# Tuning an antibody against a barstar-domain protein

The target is a bacterial protein with a barstar domain, named after the inhibitor of the ribonuclease barnase. Its site spans an acidic helix, the flanking loops and nearby parts of other helices and loops.

Target: MKKEITIDGNRIYDKKSFYEEINRVFMYNEEWKLGESLDALDDLFYGGFGCVKVNEEVRLIWKNFKENQQLFGYDFTLNFYREKLQNPQMFDSKLIEKRLKELEEGKGMTYFDMILAIISEHPTIELVKK

Starting antibody Fv: VH: QVQLVQSGAEVKKPGASVKVSCKASGYTFTYYTDHWVRQAPGQGLEWMGRIISARDEIKYAPRLQDRVTMTRDTSTSTVYMELSSLRSEDTAVYYCARQDGFPAAAEPYKEYWGQGTTVTVSS VL: DVVMTQSPLSLPVTLGQPASISCKSSQSVATRFGLLMLNWFQQRPGQSPRRLIYKNSQRDSGVPDRFSGSGSGTDFTLKISRVEAEDVGVYYCMQDLHFPYTFGQGTRLEIK

Co-folded model of the target and the binder:
Amino acid sequence: MKKEITIDGNRIYDKKSFYEEINRVFMYNEEWKLGESLDALDDLFYGGFGCVKVNEEVRLIWKNFKENQQLFGYDFTLNFYREKLQNPQMFDSKLIEKRLKELEEGKGMTYFDMILAIISEHPTIELVKK
Amino acid sequence: QVQLVQSGAEVKKPGASVKVSCKASGYTFTYYTDHWVRQAPGQGLEWMGRIISARDEIKYAPRLQDRVTMTRDTSTSTVYMELSSLRSEDTAVYYCARQDGFPAAAEPYKEYWGQGTTVTVSS
Amino acid sequence: DVVMTQSPLSLPVTLGQPASISCKSSQSVATRFGLLMLNWFQQRPGQSPRRLIYKNSQRDSGVPDRFSGSGSGTDFTLKISRVEAEDVGVYYCMQDLHFPYTFGQGTRLEIK
């Protein structure tokens, strides 16, 4: 039986609450918390920590999918990049400025698109949109 | 309280092999990465490769991949680096290092080093 | 391979004065999401290396706040605001984004 994990999108209203939900459903068996970054999320889906083993197949049910997609849309993503530009010692400003420009020109990915791209790169994860 | 203790110094002839061990104690995390790094006399640091524990993933520096083998024995909490077809330029101090936690995690990303193992290759 | 180029290679400093070490990478060391995968190590005489800074600017546990990392693009800097006698040793930058992981040549810091 494939492991089933449910992201309750009704609990998600900002970036912090999204990663709180991710930690709640994936990291409940750890004494540490997953960081609030896309790099950390990518690491999570390889498995080997939290409740997912390496190469374990997971059926990931995302409730309130459409509203979360809208939440992490264009305006959220603009603010996300602007916040990263405030931390140029940890993040490459030239790359972030390029991403911001691409988004403003209609060519870029939203934050939600980036989450979906990460999920799609892990074939052991079957996303179920609710 | 984590300690990485390496095996003792080795003197080898060209063409031989050496196997250096690195035993971890006091470590409680289940997901970690072990690296091997060497330093020739008077020289800088050279990364040789790494093992990611939970993923059973090993990567070698391409310059060494034909001669280096890294293994682990979970029952003894020991990792090994074996270098074959030794040459005089392999004379170096060999270090193991361990990173606990996860590369992108916000907290904490601790790193530990062994004391080093001197390998001398001479005829 | 990503080449990490440090300058200076030798850095004599008067006790109590600041020190600055440059590191340049031959290509970007940022993840696709912009996180800088640049580290700084210290090796005191006769000792194993010790990580000081990771992610360009984050001090490792127990590292004094007189050490700071900065930089953007491919140009990075380690600063010591006030050099102490215990800071003598060799400093290396290192990138851990692209295989193989690579170190700079090292910068030897000495007290004048």
């Amino acid at each position: 039986m494939k492991k089933e994990i449910t992201i309750d999108g009704n609990r998600i209203y900002d970036k912090k609450s999204f990663y709180e939900e991710i930690n709640r459903v994936f990291m409940y068996n750890e004494e540490w918390k997953l960081g609030e970054s896309l790099d950390a999320l990518d690491d999570l889906f390889y498995g080997g920590f939290g409740c997912v083993k390496v190469n374990e197949e997971v059926r990931l049910i995302w409730k309130n999918f459409k509203e979360n997609q809208q939440l992490f849309g264009y305006d959220f993503t603009l603010n996300f990049y602007r916040e990263k530009l405030q931390n140029p010692q940890m993040f490459d400003s030239k790359l972030i400025e390029k991403r911001l420009k691409e988004l403003e020109e209609g060519k870029g990915m939203t934050y939600f698109d980036m989450i979906l791209a990460i999920i799609s790169e892990h074939p052991t994860i079957e996303l179920v949109k609710k | 309280q984590v300690q990485l203790v390496q095996s003792g110094a080795e003197v080898k002839k060209p063409g031989a092999s050496v196997k250096v061990s690195c035993k971890a104690s006091g470590y409680t995390f289940t997901y970690y990465t072990d690296h091997w790094v060497r330093q020739a006399p008077g020289q800088g640091l050279e990364w040789m490769g790494r093992i990611i524990s939970a993923r059973d993933e090993i990567k070698y520096a391409p310059r060494l991949q034909d001669r280096v083998t890294m293994t682990r024995d979970t029952s003894t909490s020991t990792v090994y680096m074996e270098l074959s077809s030794l040459r005089s330029e392999d004379t170096a101090v060999y270090y193991c290092a361990r990173q606990d936690g996860f590369p992108a995690a916000a907290e904490p990303y601790k790193e530990y080093w062994g004391q080093g193992t001197t390998v001398t290759v001479s005829s | 391979d990503v080449v990490m180029t440090q300058s200076p290679l030798s850095l004599p400093v008067t006790l109590g004065q600041p020190a600055s070490i440059s590191c340049k990478s031959s290509q970007s060391v940022a993840t696709r999401f912009g996180l800088l995968m640049l580290n700084w190590f210290q090796q005191r005489p006769g000792q194993s290396p010790r990580r000081l800074i990771y992610k360009n600017s984050q001090r490792d546990s127990g590292v004094p706040d007189r050490f700071s990392g900065s930089g953007s693009g491919t140009d990075f800097t380690l600063k010591i605001s006030r050099v102490e006698a215990e800071d003598v040793g060799v400093y290396y930058c290192m990138q851990d984004l692209h295989f193989p992981y690579t170190f700079g040549q090292g910068t030897r810091l000495e007290i004048k």

Residues are numbered sequentially along each chain, not by an antibody scheme. All structures and binding changes here come from a model's assessment of each interface, not from measurement. Each design mutates the template, meaning the best design so far.

## CDR-H3 and the light-chain loops

Heavy-chain A106N is a predicted gain for binding. In CDR-H3, alanine only grazes target G35, while asparagine also brushes E36 and S37. Light-chain A30 loses its packing against target D92. These small shifts do not explain the gain, but the design becomes the template.

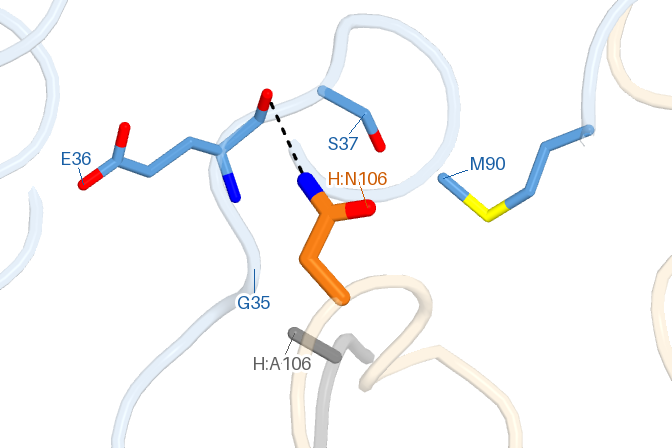
Heavy-chain A106N beside target G35, E36 and S37, with the old side chain gray, the new one orange and target residues blue. In every panel, a dashed line is a polar contact in that particular model; the discussion ignores those that don't recur across predictions.

According to the prediction, light-chain L35A and S57A make the antibody no better or worse at holding the target. In CDR-L1, A35 gives up most contact with target D39, M90 and F91. In CDR-L2, A57 loses a hydrogen bond to the target Q89 backbone. Neither original side chain seems essential, and the template stays.

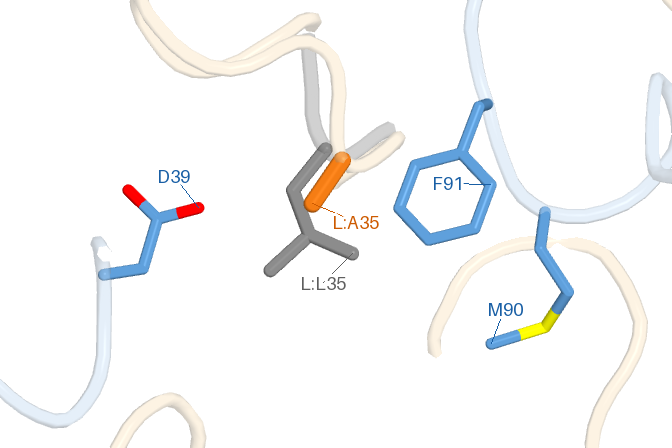
Light-chain L35A with target D39, M90 and F91.

Think of light-chain L36R as neutral for predicted binding. Arginine keeps this CDR-L1 position's backbone hydrogen bond with target M90 and its packing along M90, F91 and D92. It adds a bond to the target P88 backbone, while other contacts come and go. Backbone bonding may make the position tolerant. The template is unchanged.

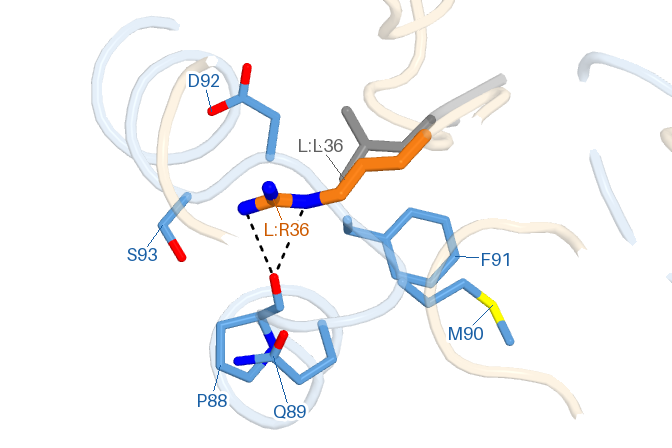
Light-chain L36R along target P88 to S93.

Following heavy-chain N106D with light-chain F33V and N56T, predicted binding is reduced. In CDR-L1, F33 nestles against target L38, D39, M114 and I118, whereas valine meets only F80. Heavy-chain D106 has no stable contact, and light-chain positions 56 and 31 lose hydrogen bonds to target Q89 and D39, respectively. An underfilled hydrophobic pocket is one possible cause, and the design is dropped.

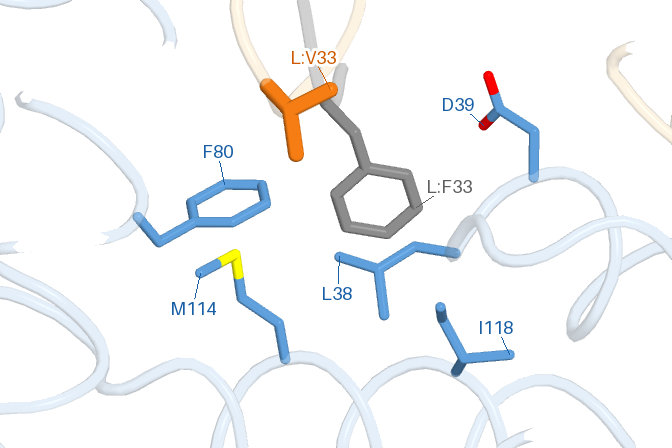
Light-chain F33V among target L38, D39, F80, M114 and I118.

If you make heavy-chain N106H with light-chain L35S and K55L, predicted binding goes down. H106 merely skims target G35, S35 trades leucine's packing for a hydrogen bond to target D39, and L55 in CDR-L2 loosens contact with target M90. Thinner packing around that methionine may be the cost. None of these mutations is kept.

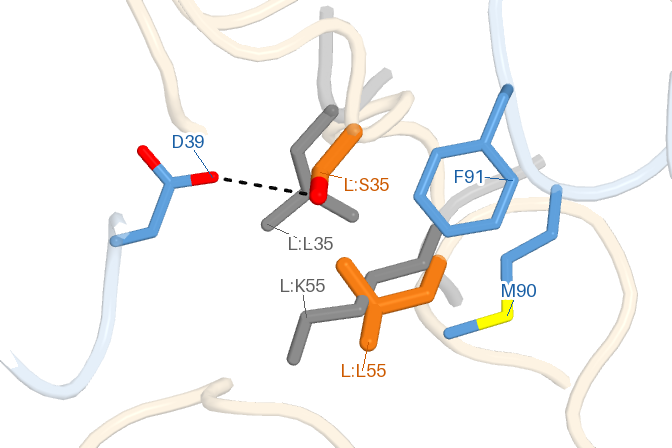
Light-chain L35S and K55L near target D39, M90 and F91.

Light-chain R32G is binding-neutral in the model. CDR-L1 loses its salt bridges to target D42 and E121, along with contacts to D39. New packing by heavy-chain F102 and P103 may compensate, so even an attractive charge pair can be dispensable. The template keeps arginine.

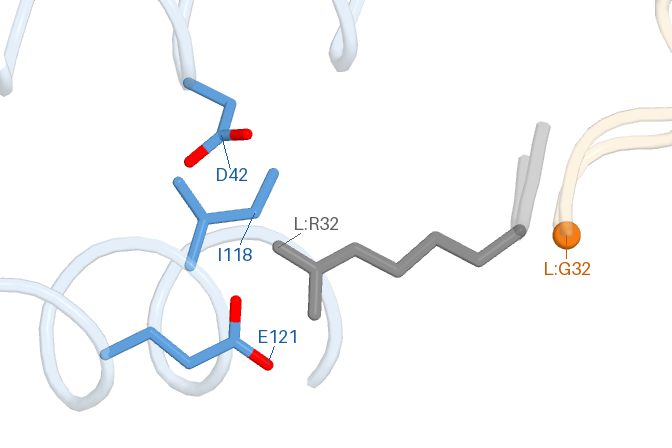
Light-chain R32G with target D42, I118 and E121.

## CDR-H2, CDR-H1 and the light-chain contacts

According to the prediction, heavy-chain R55K with light-chain A30V and S57L makes the antibody far worse at holding the target. In the template, R55 of CDR-H2 forms a salt bridge with target D43 and rests against Y46 and V54. Light-chain A30 is peripheral, and S57 bonds to target Q89. Lysine may fail to mimic arginine's broad charged tip, but the model cannot place this design reliably, so its contacts are unknown. It is discarded.

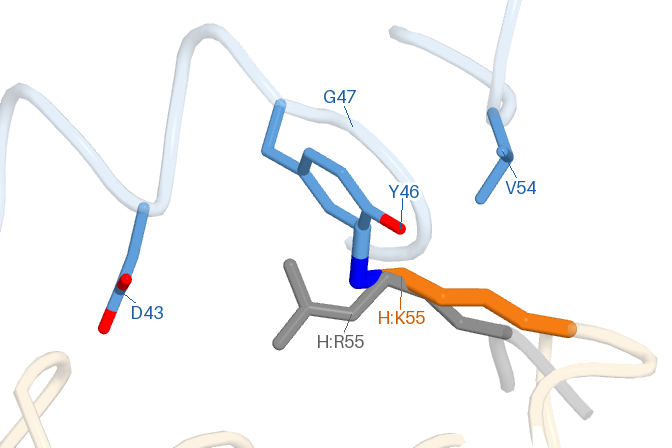
Heavy-chain R55K with target D43, Y46, G47 and V54.

Think of heavy-chain Y31N and N106E with light-chain Q58I as neutral for computed binding. In CDR-H1, N31 loses tyrosine's hydrogen bond to target D43 and its packing against F49. Heavy-chain E106 gains packing and a backbone bond with target K33, while light-chain I58 still meets target M90. Losses and gains may cancel, and the template stands.

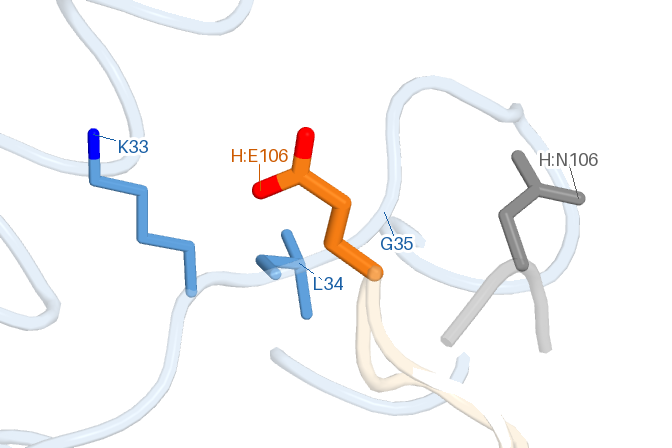
Heavy-chain N106E near target K33, L34 and G35, with the old binder laid onto the new pose.

Following heavy-chain Y31L with light-chain F33M and L36I, modelled binding is reduced. Heavy-chain L31 lies against target W32 and F49 but loses the D43 bond, while light-chain I36 preserves leucine's contacts. Light-chain M33 gains target F80 but loses D39 and I118, and its loop neighbours shed polar contacts. A flexible chain may fit less well than a flat ring. The design is set aside.

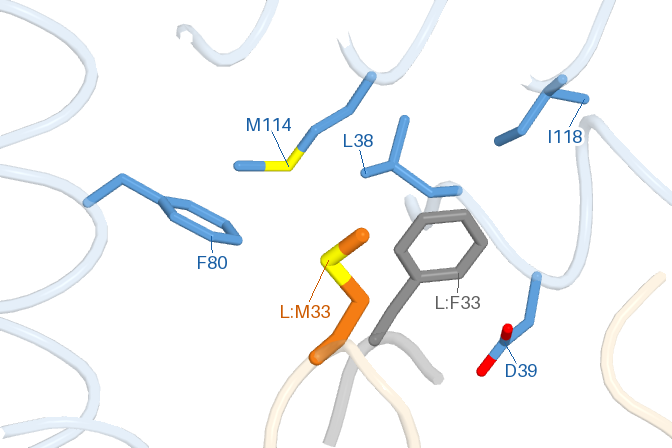
Light-chain F33M among target L38, D39, F80, M114 and I118.

If you make heavy-chain I52D with light-chain L36F, predicted binding goes up. F36 keeps leucine's contacts and also covers target Q89. Position 52 in CDR-H2 has no lasting target contact before or after. Elsewhere, a few contacts disappear, but heavy-chain A104 gains a backbone bond with target G35 and packing against A40 and D43. Either mutation could help seat the antibody, and both enter the template.

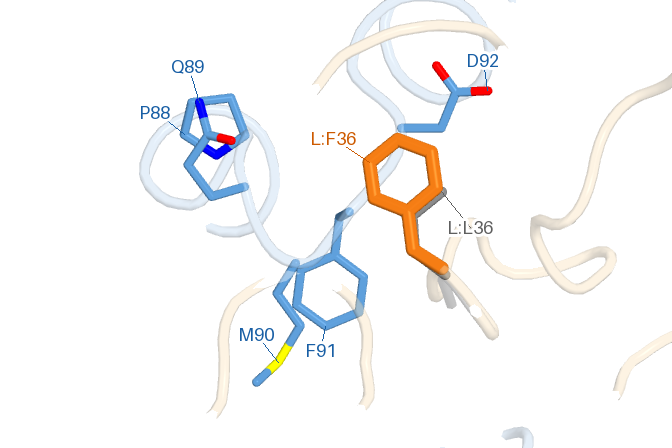
Light-chain L36F along target P88 to D92.

## Around the target's acidic helix

Heavy-chain A104F with light-chain F36L is predicted to be binding-neutral. F104 in CDR-H3 adds packing against target D39, while the restored leucine gives up target Q89. The effects may offset each other or both be small. The template does not change.

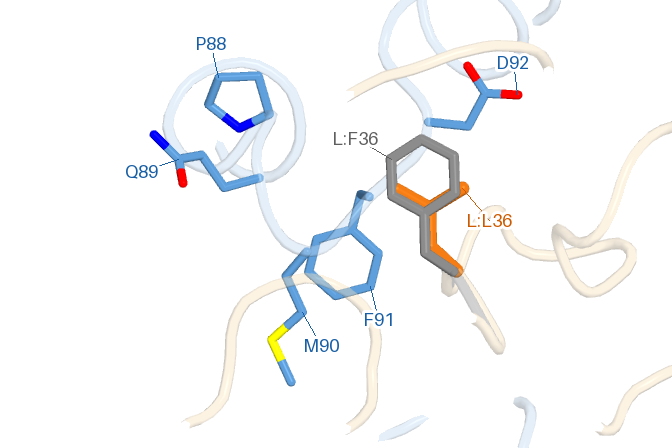
Light-chain F36L along target P88 to D92.

According to the prediction, heavy-chain R55H with light-chain F33M makes the antibody far worse at holding the target. No trustworthy pose emerges. Histidine, shorter and mostly uncharged, probably cannot reproduce arginine's salt bridge to target D43 or its bonds to the D43 and G47 backbones. The pocket-filling ring is also gone, so the cause stays uncertain. Neither mutation is kept.

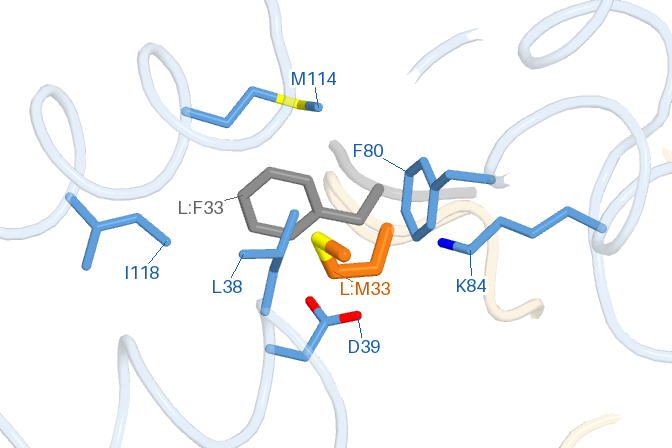
Light-chain F33M near target L38, K84, M114 and I118, with the variant laid onto the earlier design's pose.

Think of heavy-chain F102D, A104F and N106A as an upgrade to predicted binding. Within CDR-H3, F104 extends its packing to target D39, and A106 retains the backbone bond and packing that asparagine now makes with target K33. Heavy-chain D102 still touches target W32, but loses F49 and sits near the like charge of D43. That looks unfavorable, so the contacts only partly explain the result. All three mutations join the template.

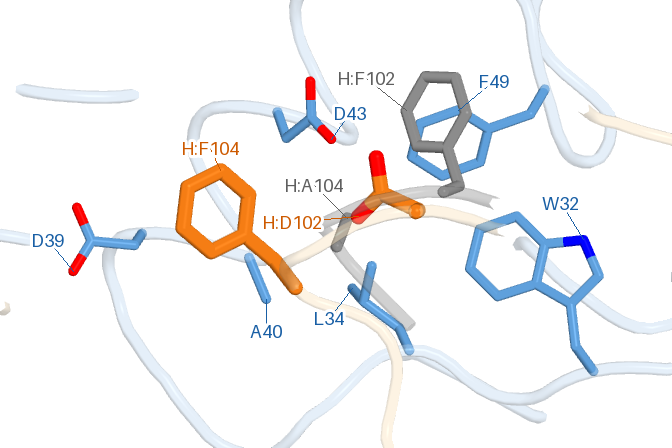
Heavy-chain A104F and F102D with target W32, D39, A40, D43 and F49.

Following light-chain R32L and F33M, computed binding is reduced. L32 loses both salt bridges, making only a backbone hydrogen bond to target R99, and light-chain M33 loses target I118. Since R32G is neutral on an earlier template, suspicion leans toward F33M, although leucine may carry its own cost. The template stays.

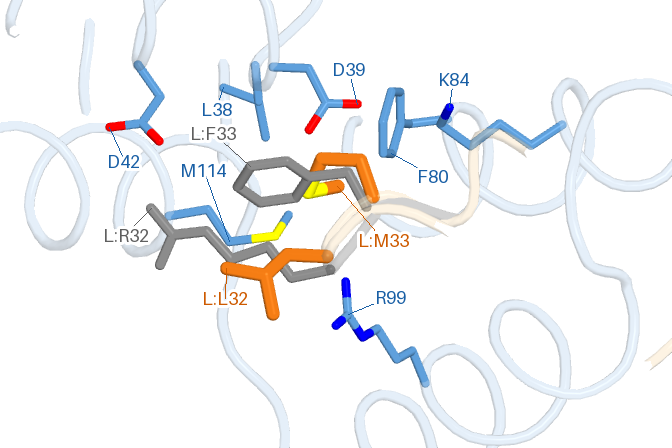
Light-chain F33M and R32L with target L38, D39, D42, R99 and M114.

## CDR-H1 and the CDR-L1 backbone

If you make heavy-chain Y31W with light-chain G34S, predicted binding goes down sharply. The pose shifts, and heavy-chain position 31 moves from target F49 to A117. Light-chain S34 loses glycine's backbone bond with target D92. Tryptophan may be too bulky, or the light-chain loop may need glycine's flexibility. The design is dropped.

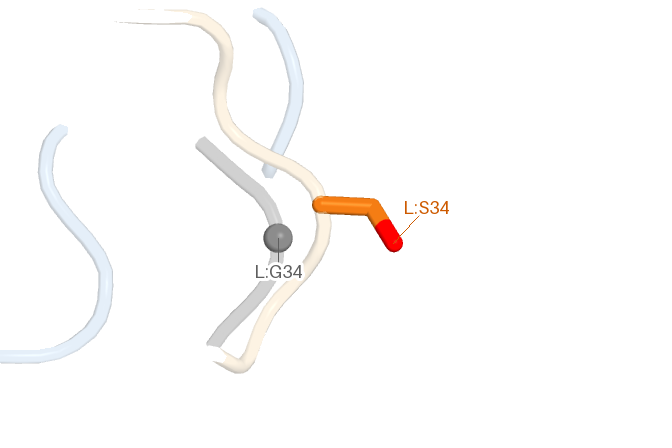
Light-chain G34S, with the old binder laid onto the new pose.

## The whole interface

The best design carries heavy-chain I52D, F102D and A104F with light-chain L36F, while heavy-chain position 106 is back to alanine. Its predicted binding is far better than the starting design's, and its interface is modelled with confidence.

Final antibody Fv: VH: QVQLVQSGAEVKKPGASVKVSCKASGYTFTYYTDHWVRQAPGQGLEWMGRIDSARDEIKYAPRLQDRVTMTRDTSTSTVYMELSSLRSEDTAVYYCARQDGDPFAAEPYKEYWGQGTTVTVSS VL: DVVMTQSPLSLPVTLGQPASISCKSSQSVATRFGLFMLNWFQQRPGQSPRRLIYKNSQRDSGVPDRFSGSGSGTDFTLKISRVEAEDVGVYYCMQDLHFPYTFGQGTRLEIK

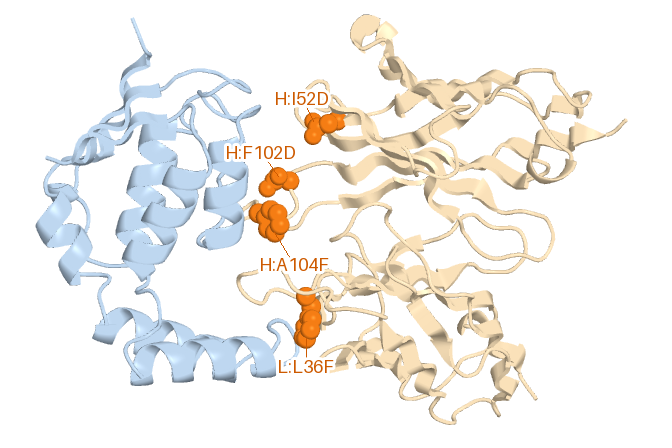
The final complex, with the target pale blue, the binder pale orange and side chains that differ from the start as orange spheres.

The predictions favor arginine at heavy-chain 55 against target D43, and phenylalanine at light-chain 33 among target L38, M114 and I118. Every design replacing either fares worse, although neither is mutated alone.

They also favor backbone hydrogen bonds from CDR-H3 to target K33 and G35, and from CDR-L1 to target M90 and D92. Aromatic rings at heavy-chain 104 and light-chain 36 broaden the packing there, though their benefit is not isolated. Light-chain 32 tolerates glycine, and light-chain 36 tolerates arginine.

The modelled results argue against substituting lysine or histidine for heavy-chain R55, replacing the ring of light-chain F33 with valine or methionine, thinning the packing around target M90, or combining tryptophan at heavy-chain 31 with serine at light-chain 34.